Design review of a minibinder against a bacterial DUF4265 domain-containing protein

This site on a bacterial DUF4265 domain-containing protein mixes hydrophobic side chains and exposed strand backbone with a scattering of acidic residues. A binder has to cover the nonpolar surface while leaving nearby charges and backbone groups either paired or open to water.

Target sequence: MVKSESHDGGLVKVMFRLSPDEWHGSAAETLWATPVGPDSYRLENTPFYAFGVSFQDVVVATSENSVFVFSGVFKHGGHSTYRIIVDPNRKDDFEEFWEPLHEKRCTYEAGPGGLLAVDVPPEANIRDVYGCLQAGEDAGVWGFEEGHCGHLVE

Starting minibinder, 88 residues: GLTPRQRKARRLFEKIKEVFKRNGRGGRKTSLRFLELRFKYFLEAGEDPTDIFAAISASFDEEDRERILAFAEEDDELAEAVERLRRR

The two are predicted to dock like this:
């Protein structure tokens, strides 16, 4: 059988209402998630816009008009979220500056307007990752922001 | 050229840049470079100036937001836009 009656089912969408300061365009962001309990969902995407959550976080969501809506974090999964926007005039330089992040097992999802949502896995050294992000910015290749740091920082 | 709306948006963004330059790092989660590139994207998409500011202000803490608005408020051409942003 291709699927079983438990947990090998499909993903669901969880909607994150963005800040009231986010006007026009996107008032919400939806992420794919794996149901892991009655009201609990493990995120399967890295957010492009939402702050305070990361890939693999388990969140609580409630059904509103046939849509699951984020209402809080149940448990962080130890990942961090950064976003970068590559300068359109520096795209040929991207791979040079991305390679060290890739070696640390960071990944990204591409969005509109040069926006990349970067996932930092728990085993990566967050200070080294931040240094790589800063290096790309110092070189003028990209700008970056921190969406959520799920790593322990001392 | 830029439309009148796009010129107003650029003028507001110049106030944002001045606040960032004056105040240095400040431990911000979002860099000025990121904001510049994001602003460029929104401007090319033709978004309204106050909507652009509202959209990128999620990347500011409250202190930076207030500093930017206070600085922009000193510009008579931006005063009405600042008033709308404060009324939320």
């Amino acid at each position: 059988m291709v699927k079983s009656e438990s947990h090998d089912g499909g993903l669901v969408k969880v909607m994150f209402r963005l800040s009231p300061d986010e006007w026009h365009g996107s008032a919400a962001e939806t992420l794919w998630a794996t149901p892991v309990g009655p009201d609990s969902y493990r995120l399967e995407n890295t957010p492009f816009y939402a702050f305070g959550v990361s890939f693999q976080d388990v969140v609580v969501a409630t059904s509103e008009n046939s849509v699951f809506v984020f209402s809080g974090v149940f448990k962080h999964g130890g990942h961090s979220t950064y976003r970068i926007i590559v300068d359109p005039n520096r795209k040929d330089d991207f791979e040079e500056f991305w390679e060290p992040l890739h070696e640390k097992r960071c990944t990204y999802e591409a969005g509109p307007g040069g926006l990349l949502a970067v996932d930092v896995p728990p085993e990566a050294n967050i200070r080294d990752v931040y240094g790589c992000l800063q290096a790309g910015e110092d070189a003028g290749v990209w700008g970056f922001e921190e969406g959520h740091c799920g790593h322990l920082v001392e | 050229g830029l439309t009148p709306r796009q010129r107003k948006a650029r003028r507001l963004f110049e106030k944002i840049k001045e606040v960032f330059k004056r105040n240095g790092r400040g431990g911000r989660k979002t860099s000025l470079r990121f904001l510049e590139l994001r602003f460029k994207y929104f401007l090319e998409a033709g978004e309204d100036p106050t909507d652009i500011f509202a959209a990128i202000s999620a990347s500011f803490d409250e202190e930076d937001r207030e500093r930017i608005l206070a600085f922009a408020e000193e510009d008579d051409e931006l005063a009405e836009a600042v008033e709308r942003l404060r009324r939320r």

All structures and outcomes here are computed rather than measured, so each effect on binding is a prediction.

At the start, binder loop residues Lys29 to Ser31 run along the target strand from Phe144 to Glu146. The binder's second helix sets Phe34 and Leu37 against target Ile85, and its third helix touches target Trp23. Each step mutates the template, meaning the best design so far.

Step 1 is A58G, in the third helix, and probably leaves the binder holding the target about as tightly as before. Binder Ala58 rests against target Phe51, whereas glycine only grazes target Asp21. The methyl group appears dispensable, and the starting design remains the template.

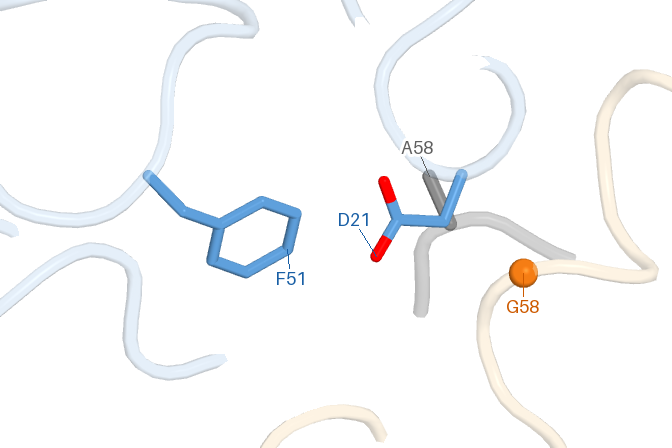
A58G beside target Asp21 and Phe51, with the old side chain gray, the new one orange and target residues blue. Each close-up shows one of several predicted models, with close polar atoms joined by dashes; some don't hold up in repeat predictions, and the text doesn't count them.

Step 2 makes R38Y in the second helix, following which the binder is predicted to bind far less tightly. Binder Arg38 lies against target Ile85, but the tyrosine variant cannot be placed reliably on the target. A rigid ring may not fit where a flexible chain can bend aside. The mutation is dropped.

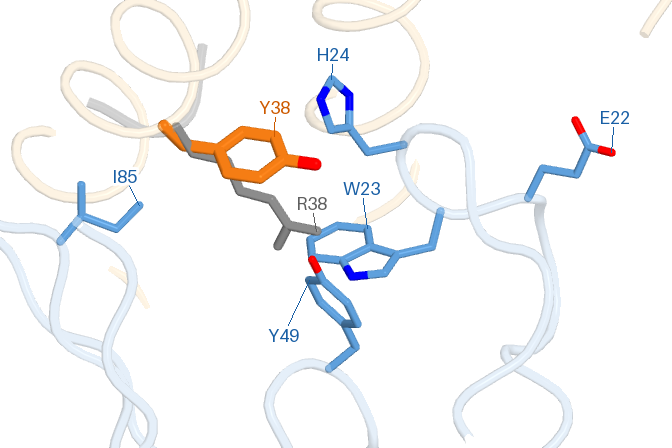
R38Y with target Glu22, Trp23, His24, Tyr49 and Ile85.

Once R88F is considered in step 3, binding is expected to stay about level with the template. The binder's terminal Arg88 leans on target Trp23, while phenylalanine only brushes target Pro20. Binder Ala54 and Leu85 also leave that tryptophan, and binder Ser59 loses its hydrogen bond to target Glu145. A new bond from binder Tyr41 to the backbone of target Val86 may compensate. The template is unchanged.

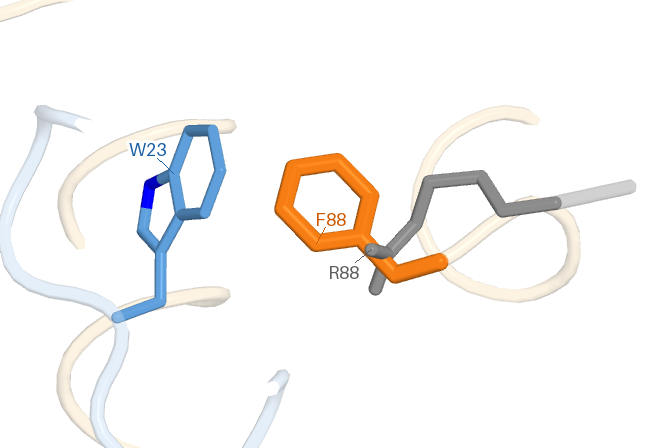
R88F near target Trp23, with the old binder laid onto the new pose.

Step 4 pairs K29H with T50A and probably weakens binding. Binder His29 keeps the backbone hydrogen bond and packing that lysine has with target Glu146. In the third helix, Ala50 gives up threonine's contact with target Trp23, and binder Ala54 and Ser59 lose contacts too. Neither mutation is tested alone, so the cost cannot be assigned, and neither is kept.

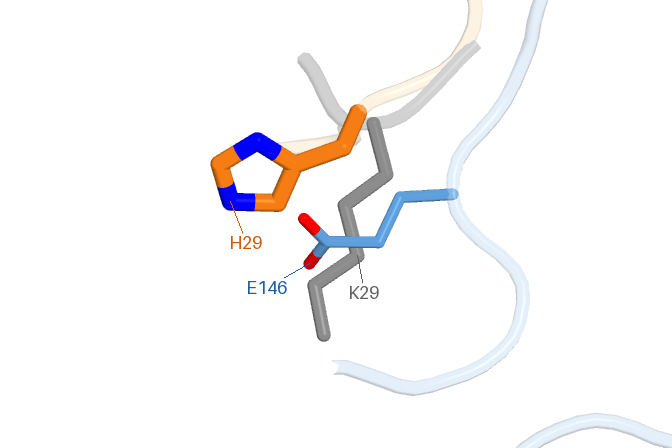
K29H beside target Glu146.

Following R33E, L37G and Y41F in step 5, the binder is predicted to bind less tightly, and its position on the target is uncertain. In the template's second helix, Arg33 forms a salt bridge with target Asp87, Leu37 covers target Ile85 and Trp142, and Tyr41 meets target Pro112 and Gly113. Glutamate would put a negative charge among acids, and glycine would remove hydrophobic cover and loosen the helix. Either could explain the result, though the lost tyrosine hydroxyl cannot be excluded. The template stands.

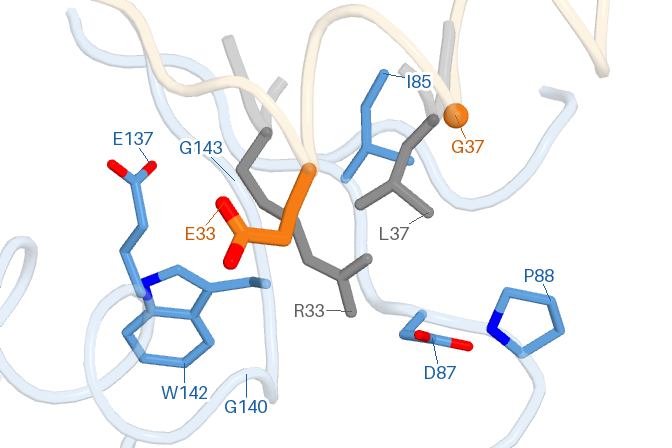
R33E and L37G laid onto the earlier design's pose, near target Ile85, Asp87, Glu137 and Trp142.

With T50E and A55K in step 6, binding is expected to increase over the template. Both sit in the third helix, where Glu50 loses threonine's contact with target Trp23 and Lys55 just reaches that ring, which alanine does not steadily touch. Binder Ala54 and Leu85 also come away from it, so the contacts do not explain the gain. Both mutations enter the template.

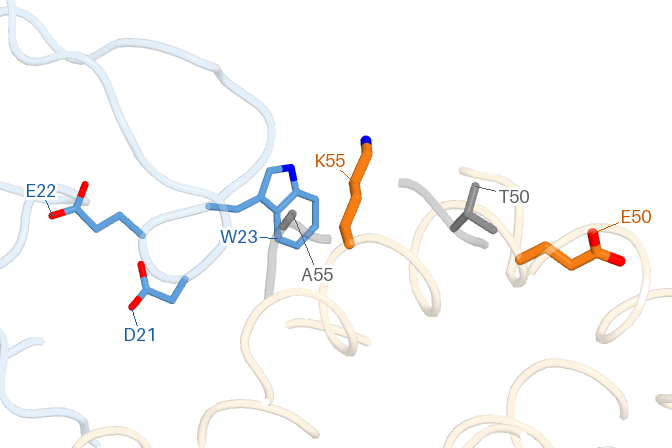
A55K and T50E with target Asp21, Glu22 and Trp23.

Step 7 is R38A, which probably tightens binding. In the current template, binder Arg38 hydrogen-bonds to target His24 and lies against both that residue and target Ile85. Alanine trades these for contact with target Trp23, while binder Phe34 gains the same tryptophan and binder Phe42 gains target His24. Taken with the tyrosine result, this suggests that a small side chain lets the target loop settle against the second helix. Ala38 is carried forward.

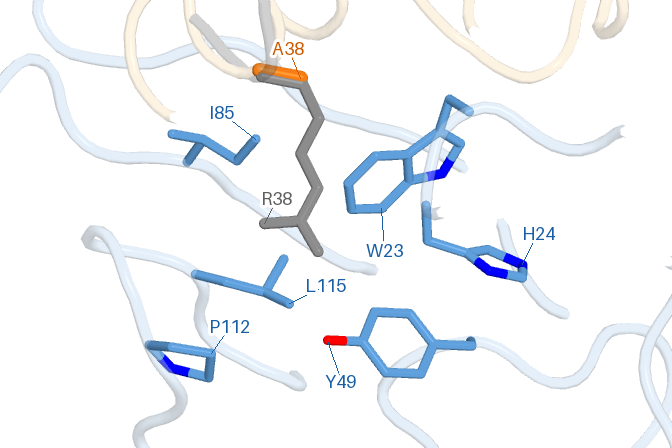
R38A among target Trp23, His24, Tyr49, Ile85, Pro112 and Leu115.

Following K29H, A58E and E73D in step 8, the predicted hold on the target is weaker. Binder His29 preserves the backbone bond to target Glu146 but lacks the salt bridge that lysine makes in this template. Binder Glu58 brings a negative charge close to target Asp21, which alanine touches without repulsion, and position 73 in the fourth helix stays off the interface. Either electrostatic change could be responsible, apparently outweighing a new salt bridge from binder Arg88 to target Asp21. The set is discarded.

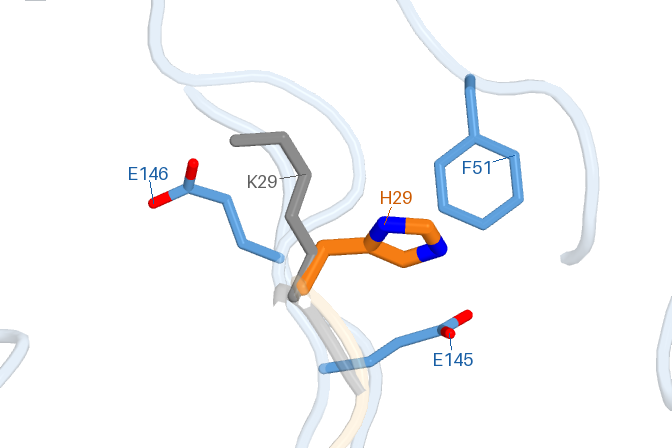
K29H with target Phe51, Glu145 and Glu146.

Once L37H, F42Y and K55L are combined in step 9, binding is expected to fall sharply, and no dependable arrangement of the complex emerges. In the template, binder Leu37 covers target Ile85 and Trp142, binder Phe42 meets target Trp23 and His24, and binder Lys55 touches target Gly25. A polar histidine on the hydrophobic patch is a plausible cause, but the added hydroxyl or the lost lysine could contribute. None is retained.

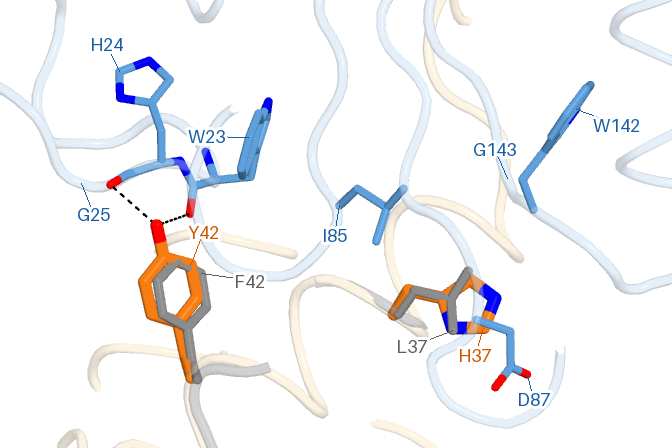
L37H and F42Y with target Trp23, His24, Ile85, Asp87 and Trp142.

Step 10 combines F34T and F42I and probably leaves binding far weaker, with no trustworthy placement of the binder. Binder Phe34 is the center of the interface, lying among target Trp23, Arg83 to Ile85, Leu115 and Gly143 to Glu145. Threonine is unlikely to fill that space, and isoleucine at binder position 42 removes the ring facing target Trp23 and His24. Both replacements are also beta-branched, which tends to destabilize helices. The template keeps both phenylalanines.

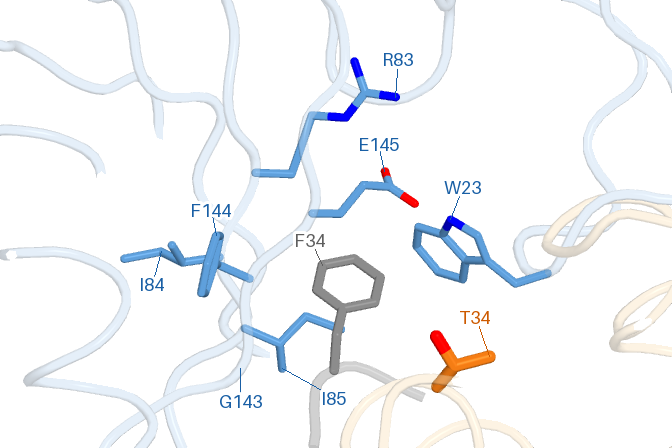
F34T laid onto the earlier design's pose, among target Trp23, Arg83 to Ile85 and Gly143 to Glu145.

Following K29G, S31W and A58N in step 11, the binder is predicted to bind much less tightly, and it sits differently on the target. Binder Gly29 leaves target Glu146 and skims target Leu11, Trp32, Glu44 and Asn45, while binder Trp31 and Asn58 find no stable partner. Serine at binder position 31 hydrogen-bonds to target Glu137 and the backbone of target Phe144, a close polar fit that tryptophan is unlikely to reproduce. The loop may therefore set the binder's alignment, although the mutations are not separated. All are dropped.

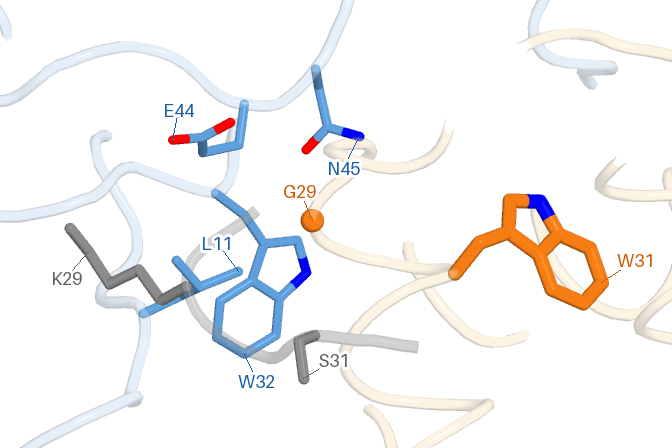
K29G and S31W near target Leu11, Trp32, Glu44 and Asn45, with the old binder laid onto the new pose.

With K55G, S57Y and A58G in step 12, binding is expected to rise relative to the template. Where binder Lys55 touches target Gly25, glycine instead forms a backbone-to-backbone hydrogen bond with target Trp23. Binder Gly58 eases off target Asp21, and binder position 57 makes no lasting contact before or after. Binder Ser59 now rests on target Trp23 and bonds to its backbone, although a salt bridge from binder Arg25 to target Glu137 and some packing elsewhere disappear. Removing side chains may let the third helix approach the loop more closely, but the credit belongs to the set, which joins the template.

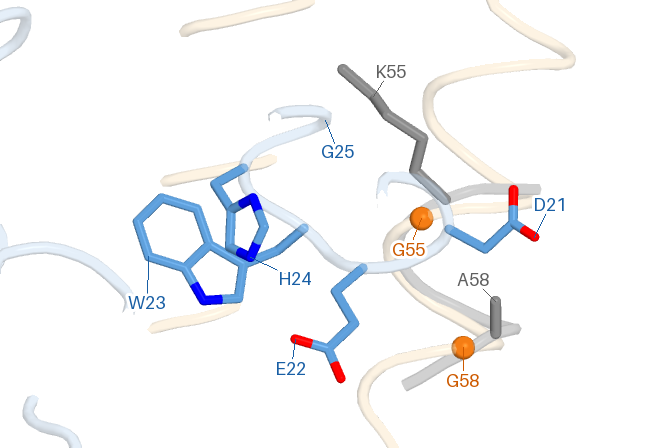
K55G and A58G along target Asp21 to Gly25.

Step 13 introduces F42L, E47V and I52A, which probably leave binding about where it is. Binder Leu42 only grazes target Trp23, whereas phenylalanine lies against both it and target His24. Binder positions 47 and 52 have no steady contact in either form. The ring seems not to be essential here, but the template stays as it is.

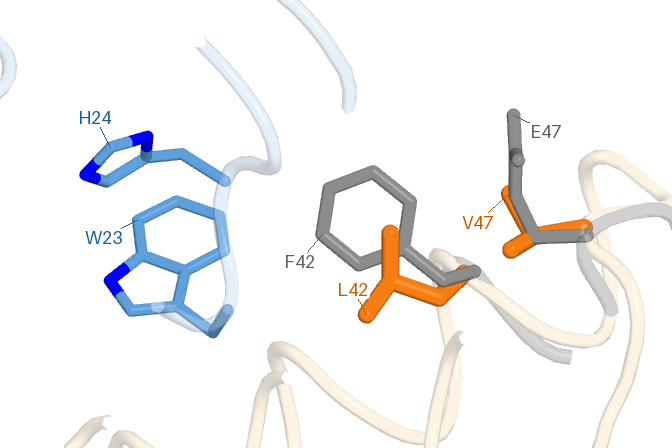
F42L and E47V with target Trp23 and His24.

Following K40R and E47V in step 14, the binder is predicted to bind about as tightly as the template. Arg40, in the second helix, gains a salt bridge to target Asp87 that lysine does not make, while binder Val47 stays clear of the target and binder Ala38 loses contact with target Trp23. The bridge may add little because binder Arg33 already pairs with that aspartate. Neither mutation is adopted.

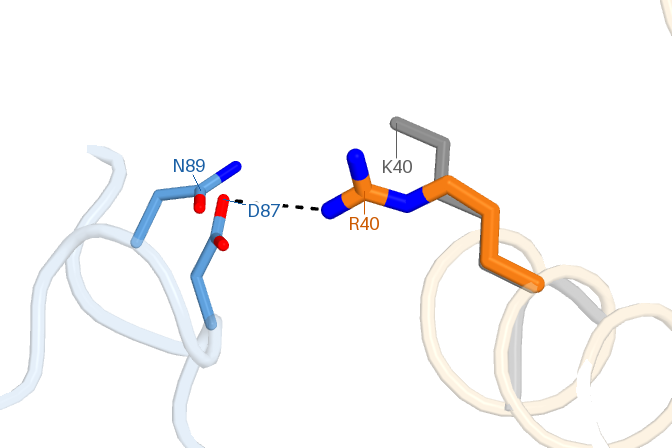
K40R beside target Asp87 and Asn89.

Once K40R is paired with F42L in step 15, binding is expected to remain roughly level. Binder Arg40 again bridges to target Asp87, and binder Leu42 again gives up most of phenylalanine's contact with the target loop. Binder Tyr41 regains target Pro112. Given the two preceding steps, both mutations look close to neutral, and the template is unchanged.

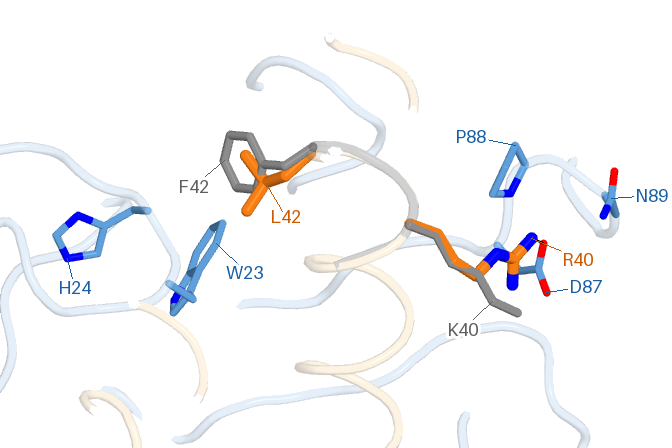
F42L and K40R with target Trp23, His24, Asp87, Pro88 and Asn89.

The best design is the template from step 12, carrying R38A, T50E, A55G, S57Y and A58G relative to the start. It is predicted to bind far more tightly than the starting design, and its interface is modeled with confidence.

Final sequence: GLTPRQRKARRLFEKIKEVFKRNGRGGRKTSLRFLELAFKYFLEAGEDPEDIFAGIYGSFDEEDRERILAFAEEDDELAEAVERLRRR

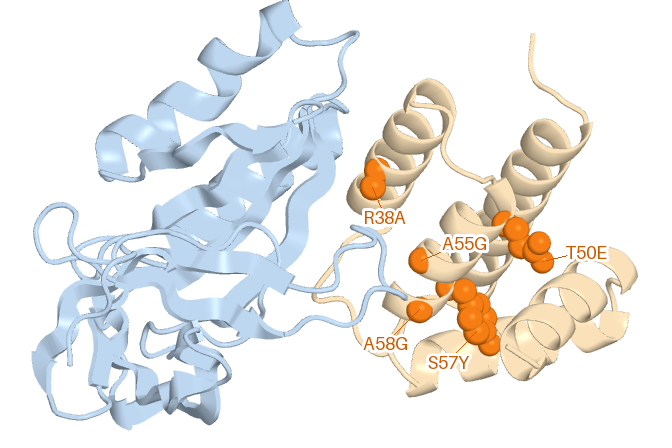
The whole final complex, with the target pale blue, the binder pale orange and side chains that differ from the start as orange spheres.

The predictions favor a binder with a hydrophobic center, an aromatic Phe34 and an aliphatic Leu37, over the target strands around Ile85. Around it they favor Arg33 opposite target Asp87, and a binder loop of Lys29, Thr30 and small, polar Ser31 hydrogen-bonded along target Phe144 to Glu146. These preferences rest on contacts and grouped mutations. The clearest single lesson is a small side chain at binder position 38, which appears to make room for target Trp23. Glycines at binder positions 55 and 58, with Ser59, seem to suit the same target loop, while binder position 42 accepts phenylalanine or leucine.

The predictions argue against bulk at binder positions 31 and 38, small or polar replacements at 34 and 37, histidine or glycine at 29, and acids at 33 or 58, where they would face the target's own carboxylates.